The target was a bacterial YciI family protein, or possibly one domain of it: MQFMLLIHGDERISNAATPPDATVMSPAYTAYNAALVKSGAMIAGSRLRPTSDATSVRIRNGRTEVLNGPYAETKEQFGGYYLIEAPDLDAAMDWATKCPATQTGTIEVRPVVAN

The starting binder was a nanobody of 119 residues: QVQLVESGGGLVQAGGTLKLSCAASGSTSSIYNMAWYRQAPGKQRELVASIFSTGEINYADSVKGRFTISKDNAENTLYLRMNSLKPEDTAVYYCKAITLRDYRWRAYWGQGTQVTVSS

Computed backbone of the complex, before any changes:
């Protein structure tokens, strides 16, 4: 089964610890990513740029509406994700709890619709 | 983008030896890990061996001591030397690469090569 690990956090804290333009990952993330790859669970993942780089779009009554910034204004912002292969939700939750992001933010674990 | 092409599969008698190759092309400088997987008929795909860009190597318990993974970094070619082959090693063998670039992770797969071990 595939699961999304949706990483939410206070980007003031995240950007201070690891700037978005940094070329080197933290030791904790380095170890976590190696564990994901070694287990075969890693499918994809990415860190997102800051919410100041976001643009939102929608169509209402035939009109395109564009907003600079993120769609949702929240205490914790969506900042990255993993797509993982795990046998069940318990295994996916185990990966989520090991992620360094749980110390400063929240990971939403969401099953991907099966093919 | 990374493309993977496996070769070296075939029919071999039990106890025999084969060497699989996987040529990687494209954006190969971002390769973080390469691995061999196999899938026997009616079974799930399983990890056989992997090698990290750091040189760390991992094997499945079922192949330890019989199989050797290696990578030629100059040619971007992954190898699997399979010794003491058994009928249960019969499978399609797939090459996998994981890339990392600017916090972006992606997995790529080859098309596979058939290995058949006769008793």
């Amino acid at each position: 089964m595939q699961f999304m690990l949706l990483i939410h956090g206070d980007e003031r804290i995240s950007n201070a610890a690891t700037p978005p333009d940094a070329t080197v990952m933290s030791p904790a993330y380095t170890a976590y990513n190696a564990a994901l790859v070694k287990s075969g669970a890693m499918i994809a993942g990415s860190r997102l740029r800051p919410t100041s780089d976001a643009t939102s779009v929608r169509i209402r009554n035939g009109r395109t509406e564009v907003l600079n910034g993120p769609y949702a204004e929240t205490k914790e912002q969506f900042g990255g994700y993993y797509l993982i292969e795990a046998p069940d939700l318990d295994a996916a939750m185990d990966w989520a709890t090991k992620c360094p992001a749980t110390q400063t933010g929240t990971i939403e674990v969401r099953p991907v619709v099966a093919n | 983008q990374v493309q993977l092409v496996e070769s070296g599969g075939g029919l071999v008698q039990a106890g025999g030896t084969l060497k699989l190759s996987c040529a990687a092309s494209g954006s190969t400088s971002s390769i973080y890990n390469m691995a061999w997987y196999r899938q026997a008929p009616g079974k799930q795909r399983e990890l056989v061996a992997s090698i990290f860009s750091t040189g760390e190597i991992n094997y499945a318990d079922s192949v330890k001591g019989r199989f050797t993974i290696s990578k030629d970094n100059a040619e971007n070619t992954l190898y699997l030397r399979m010794n003491s082959l058994k009928p249960e090693d019969t499978a399609v063998y797939y090459c996998k690469a994981i890339t990392l670039r600017d916090y972006r992770w992606r997995a790529y797969w080859g098309q596979g090569t058939q290995v058949t071990v006769s008793s």

The site combined a target helix carrying N33, A34, V37 and K38, a strand running from I43 to R47, and nearby loop residues including T23, M25 and M42. The nanobody met the helix with Y32 and N33 from CDR1, F52 and N58 from CDR2, and I98 from CDR3. Further along CDR3, Y103, W105 and A107 paired with the target strand through backbone hydrogen bonds. Numbering is sequential along each chain and follows no antibody scheme.

Every structure and effect described here came from computer prediction, not measurement. Each mutant was built from and compared with the reference, meaning the best design up to that point.

The first mutant was F52M/Y103D/R104A. F52 had rested on target A34, V37 and K38, Y103 had touched M25 and R47 and hydrogen-bonded to the A22 and R47 backbones, and R104 had only grazed the strand. The combination was predicted to be damaging. It gave no reliable binding pose, and the blame could not be divided among the three mutations.

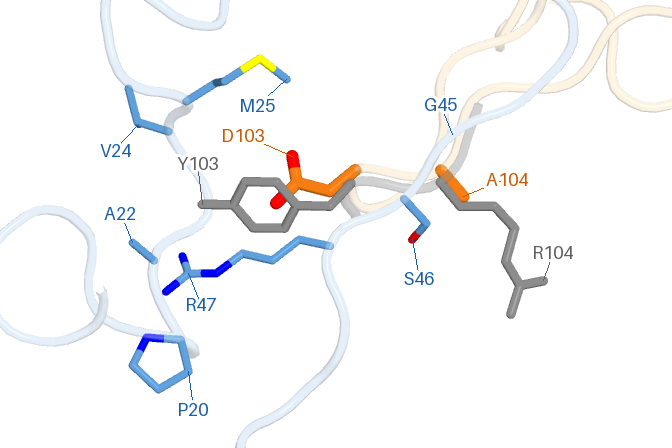
Y103D and R104A near target A22, M25 and G45 to R47, with old side chains in gray, new ones in orange and target residues in blue. Throughout, dashed lines are the polar contacts of just the one model drawn; the text goes by what most predictions agree on, which may be fewer bonds.

D102Y replaced a CDR3 aspartate that had no consistent contact with the target. It was predicted to be tolerated, with little change either way. The tyrosine reached target T23, while binder Y37 and K96 picked up contacts with target G40 and M42. These additions brought no evident benefit, and the starting design remained the reference.

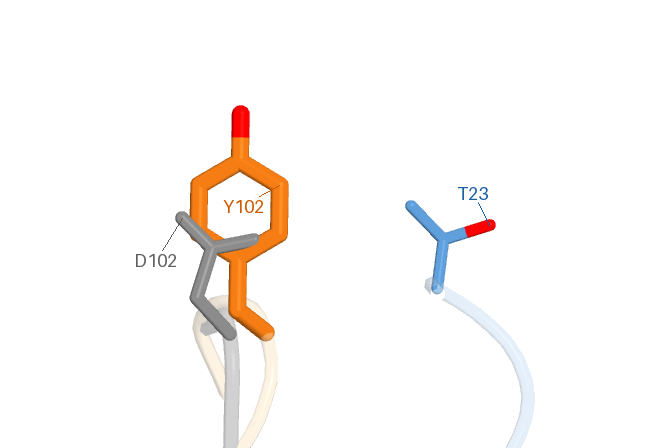
D102Y beside target T23.

Y103T put a small, branched side chain in place of the ring that had lain against target M25 and R47. This mutant was a far better predicted binder and became the reference. The threonine kept contact with R47 and hydrogen-bonded to S46 through both backbone and side chain, although binder L100 drew away from M25. Threonine favors extended backbones and holds its hydroxyl close in, which probably suited the edge of the target strand.

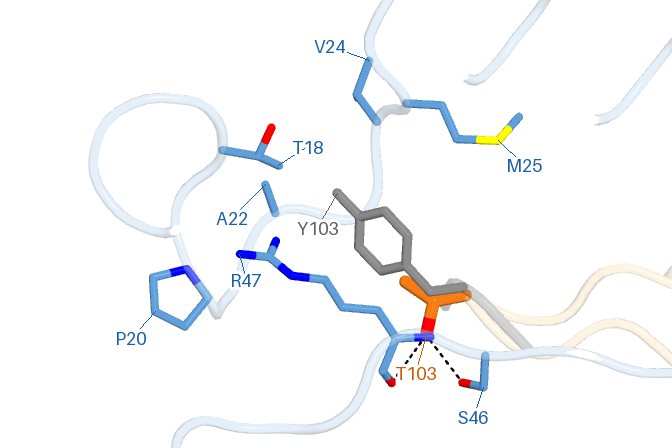
Y103T among target A22, M25, S46 and R47.

In the new reference, D102 touched target T23. Here D102Y was predicted to be severely damaging. The tyrosine packed on A22 and T23 and hydrogen-bonded to the backbone of target P20, D21 and A22, but the neighboring T103 lost a hydrogen bond to S46. Reaching for that loop may have disturbed a more valuable interaction at the strand.

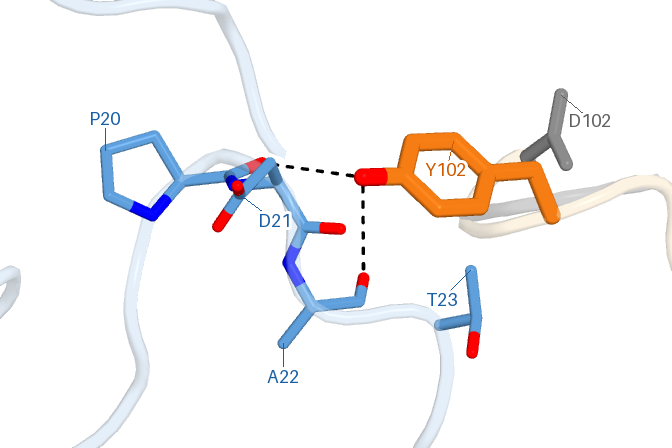
D102Y with target P20, D21, A22 and T23.

D102E kept the charge and lengthened the side chain next to target T23 by one carbon. The predicted effect was neutral, so the reference stood. The glutamate found no lasting partner, and binder R104 settled against target S46. The aspartate's contact with T23 appeared to be dispensable.

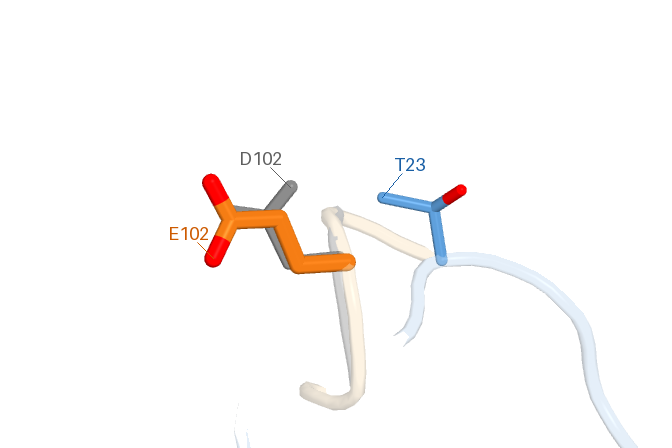
D102E next to target T23.

Y32L/F52Y/L100K changed all three CDRs at once. Y32 had packed on target V37, F52 had covered A34, V37 and K38, and L100 had just brushed M25. The result was a much poorer predicted binder, for which no dependable complex emerged. Altering both aromatic residues around V37 was a plausible cause, but the added lysine could also have contributed.

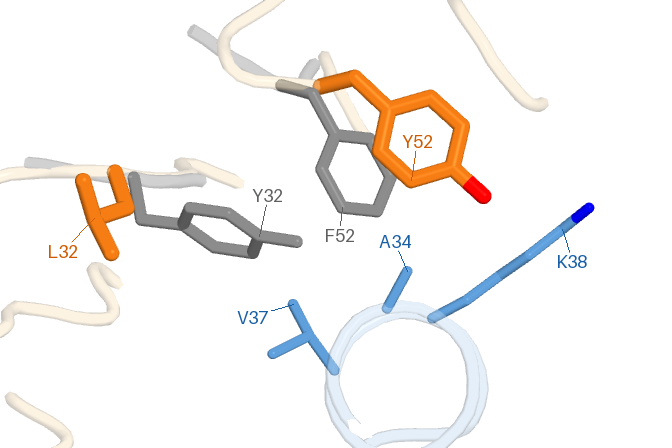
F52Y and Y32L, laid onto the reference pose, with target A34, V37 and K38.

Y32R exchanged the CDR1 ring on target V37 for a long, positively charged side chain. The prediction was that this would be highly damaging. With no trustworthy pose to inspect, the reason could only be inferred: arginine is a poor substitute for a ring against valine, and its charge may have been unwelcome near target K38.

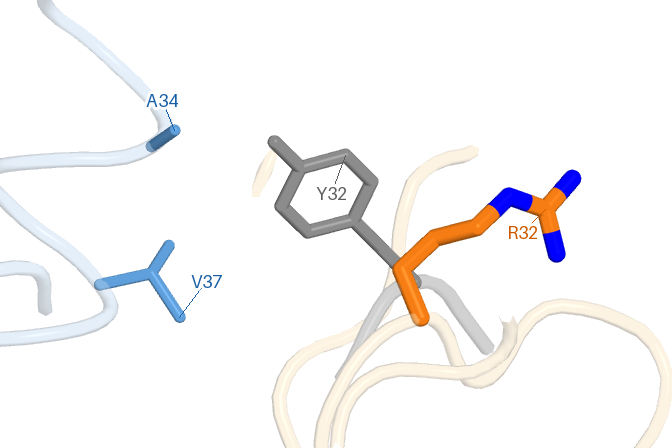
Y32R near target A34 and V37.

W105L shrank the residue with the broadest reach, a tryptophan touching target M25, N33, V37, M42, A44 and G45. The mutant was a poorer predicted binder. Leucine preserved the backbone pairing with G45 but packed only on N33 and M42. Binder L100 and T103 gained contact with M25, while T103 lost its backbone hydrogen bond to S46. Leucine probably filled the space between helix and strand less well than a flat ring.

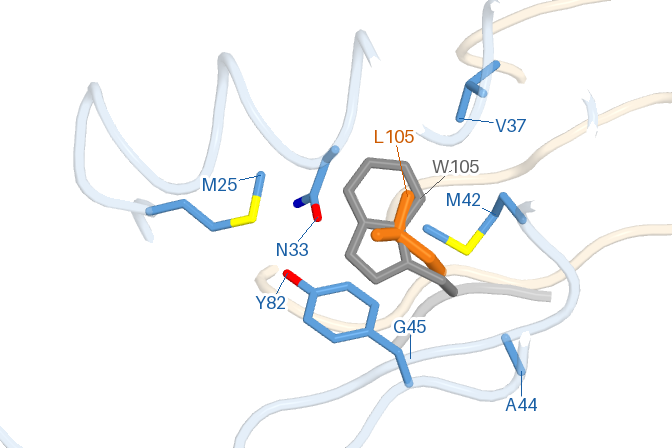
W105L among target M25, N33, V37, M42, A44 and G45.

F52T swapped the CDR2 phenylalanine lying across target A34, V37 and K38 for a short, polar residue. Heavy damage was predicted, and the nanobody could no longer be placed with confidence. Threonine was presumably too small to cover the nonpolar face of the helix, including the hydrocarbon stem of K38.

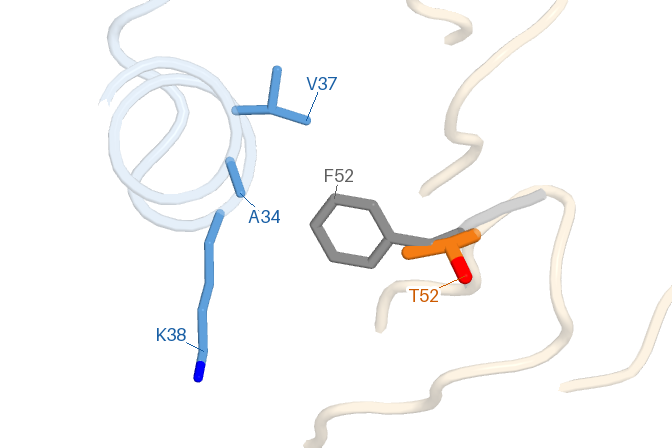
F52T, laid onto the reference pose, with target A34, V37 and K38.

W105Y offered a single ring with a hydroxyl where tryptophan had spanned the target's helix and strand. It was predicted to be advantageous and was carried forward alongside T103. The tyrosine packed on M42 and target N33, hydrogen-bonded to that asparagine and kept the G45 pairing. Elsewhere, binder E56 formed a salt bridge with K38, T103 reached M25 and R104 met S46. Although tyrosine touched fewer residues than tryptophan, its polar tip and slimmer shape may have let the whole interface seat better.

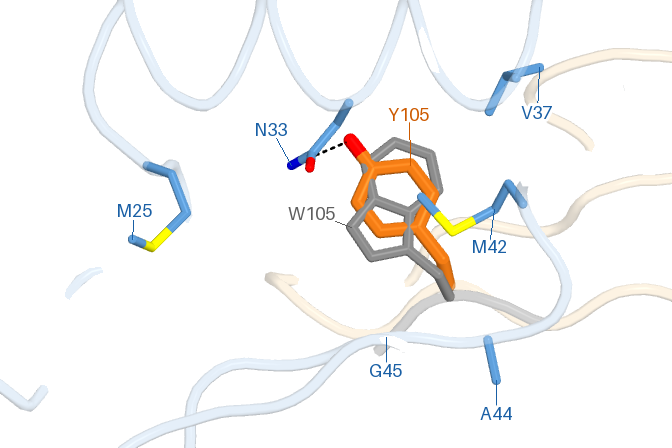
W105Y with target M25, N33, V37, M42, A44 and G45.

D102Y was then made in this reference, where the aspartate still touched target T23. It gave a poorer predicted binder. The tyrosine kept the T23 contact, but target K38 lost both its packing with F52 and its salt bridge with E56. A bulky residue at one end of the interface may have shifted the nanobody at the other.

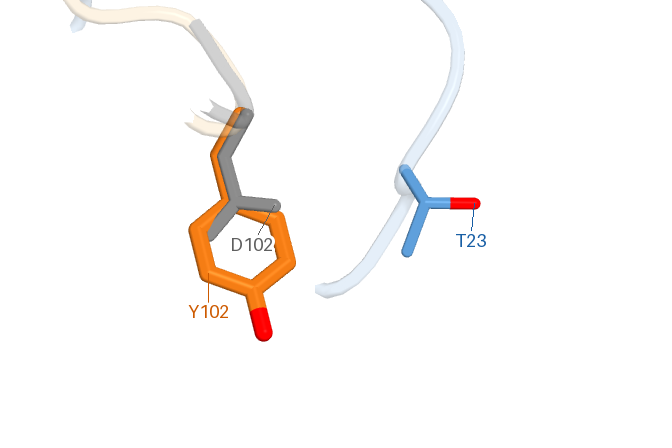
D102Y and target T23.

Y32N/D102Y/T103P altered the residues that touched target V37, T23, and the group of M25, S46 and R47, respectively. Together the mutations were predicted to be very damaging, and no convincing pose was found. Proline lacks both a hydroxyl and a backbone NH for bonding to the strand, and asparagine offers little nonpolar surface to V37. Either could have mattered, as could Y102.

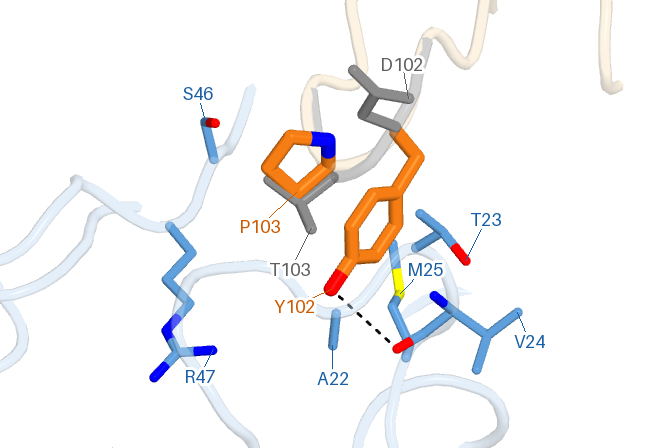
T103P and D102Y near target T23, M25, S46 and R47.

T103G removed the side chain that packed on target M25 and R47 and hydrogen-bonded to S46. This was predicted to be damaging. Glycine made only glancing contact with the site, and D102 left T23, although Y105 gained M25. Smallness alone therefore seemed not to explain the advantage of threonine, whose hydroxyl and branched shape probably both helped.

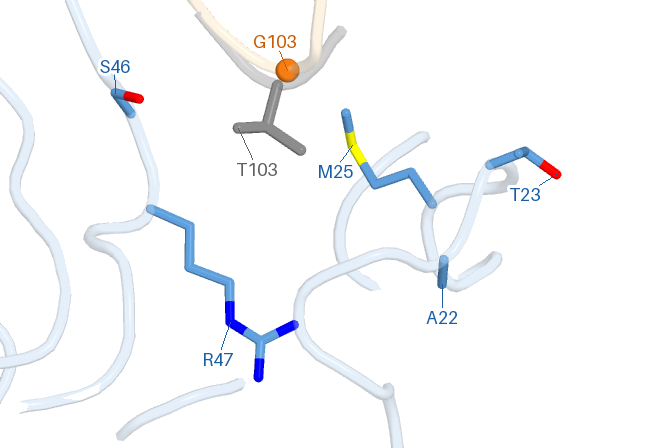
T103G with target M25, S46 and R47.

Y105F deleted only the hydroxyl of the tyrosine that packed on target N33 and M42 and hydrogen-bonded to the former. The mutant was a poorer predicted binder. Phenylalanine retained the packing and the G45 pairing and added M25 and A44, but the bond to target N33 was gone and T103 slipped off M25. The hydroxyl appeared to be worth more than the extra nonpolar contact.

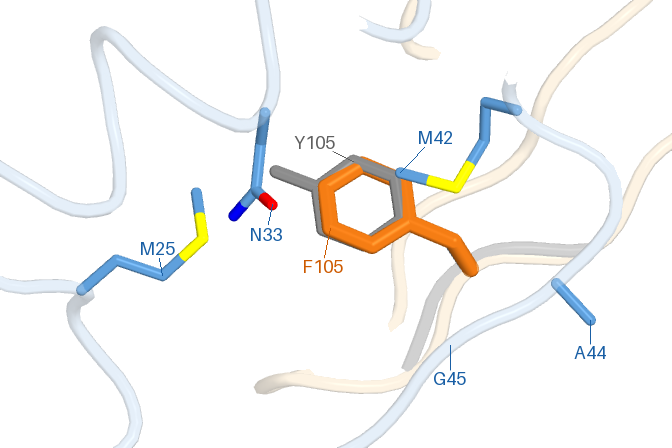
Y105F among target M25, N33, M42, A44 and G45.

Y105S kept a hydroxyl but dropped the ring that lay on target N33 and M42. The predicted damage was large. Serine still touched M42 and added a hydrogen bond to the G45 backbone, but it fell short of target N33. T103 lost M25 and a hydrogen bond to S46, while L100 moved onto M25. The ring was probably needed both to fill the space and to carry the hydroxyl to the helix.

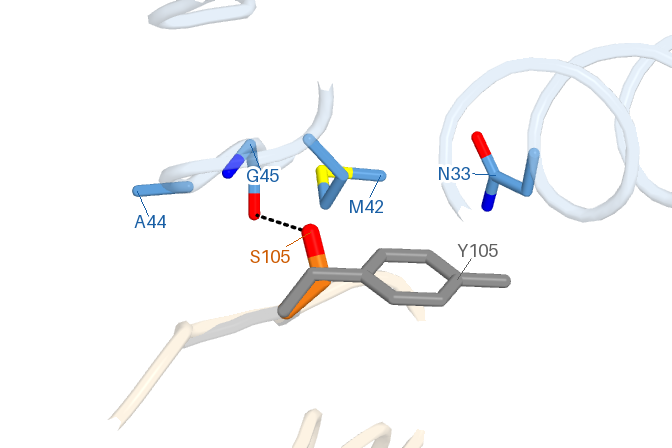
Y105S with target N33, M42, A44 and G45.

I98F enlarged a CDR3 residue that packed on target V37. A far poorer predicted binder resulted, with no credible pose. Since Y32, F52 and binder N33 also gathered around that valine, there may have been no room for another ring.

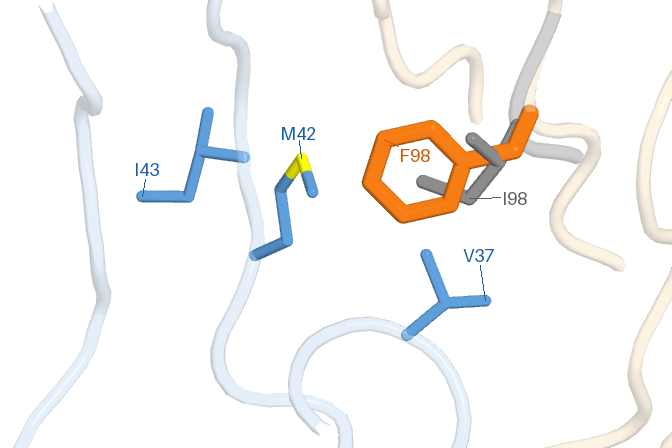
I98F near target V37, M42 and I43.

N33Y/D102Y/R106Q changed the binder asparagine on target V37, the aspartate on T23 and an arginine that only skimmed I43 and A44. The trio was predicted to be advantageous and became the reference. Y33 and Y102 kept their predecessors' partners, Q106 remained peripheral, and Y105 gained M25 and V37. On the other hand, F52 left A34, N58 left K38, and K96 lost a hydrogen bond to the M42 backbone. Fuller coverage of V37 was one possible explanation, but no single mutation could be credited. D102Y alone had been predicted to harm the same reference, so its companions evidently offset or changed its effect.

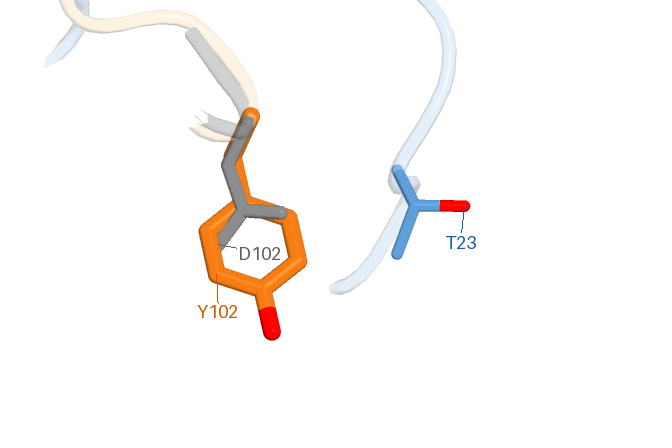
D102Y alongside target T23.

That mutant was the best design overall. It carried N33Y/D102Y/Y103T/W105Y/R106Q, had a confidently modelled interface and was a far better predicted binder than the start. Its sequence was: QVQLVESGGGLVQAGGTLKLSCAASGSTSSIYYMAWYRQAPGKQRELVASIFSTGEINYADSVKGRFTISKDNAENTLYLRMNSLKPEDTAVYYCKAITLRYTRYQAYWGQGTQVTVSS

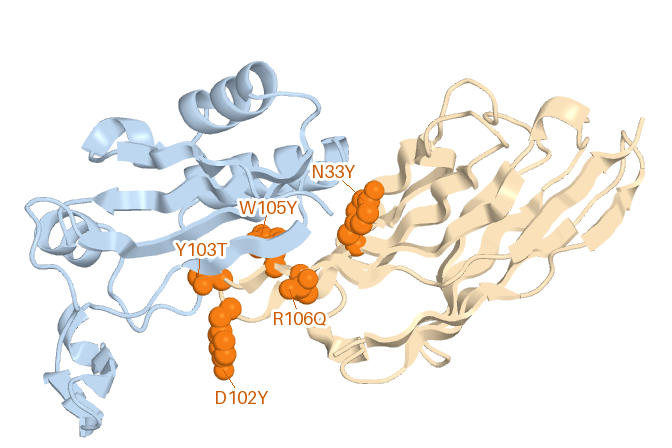
The final complex, with the target in pale blue, the binder in pale orange and the side chains that differ from the start as orange spheres.

On this target, the predictions favored a binder that surrounded V37 on the helix while pairing CDR3 with the neighboring strand. At the helix, that meant aromatic residues at binder positions 32 and 52 and a compact isoleucine at 98. Tyrosine at 33 and a salt bridge from E56 to target K38 were also part of the best design, though neither was tested alone. Along the strand, the favored arrangement was threonine at 103 bonding to S46, tyrosine at 105 reaching target N33 and M42, and backbone hydrogen bonds from 105 and 107 to G45 and I43.

The predictions argued against arginine at 32, a small polar residue at 52, a bulky ring at 98, glycine at 103, and loss of either the ring or the hydroxyl at 105. Position 102 depended on its context, and tyrosine there never helped by itself. Extra contacts with the target's loops were a poor guide to predicted binding, especially when they came at the expense of the helix or the strand.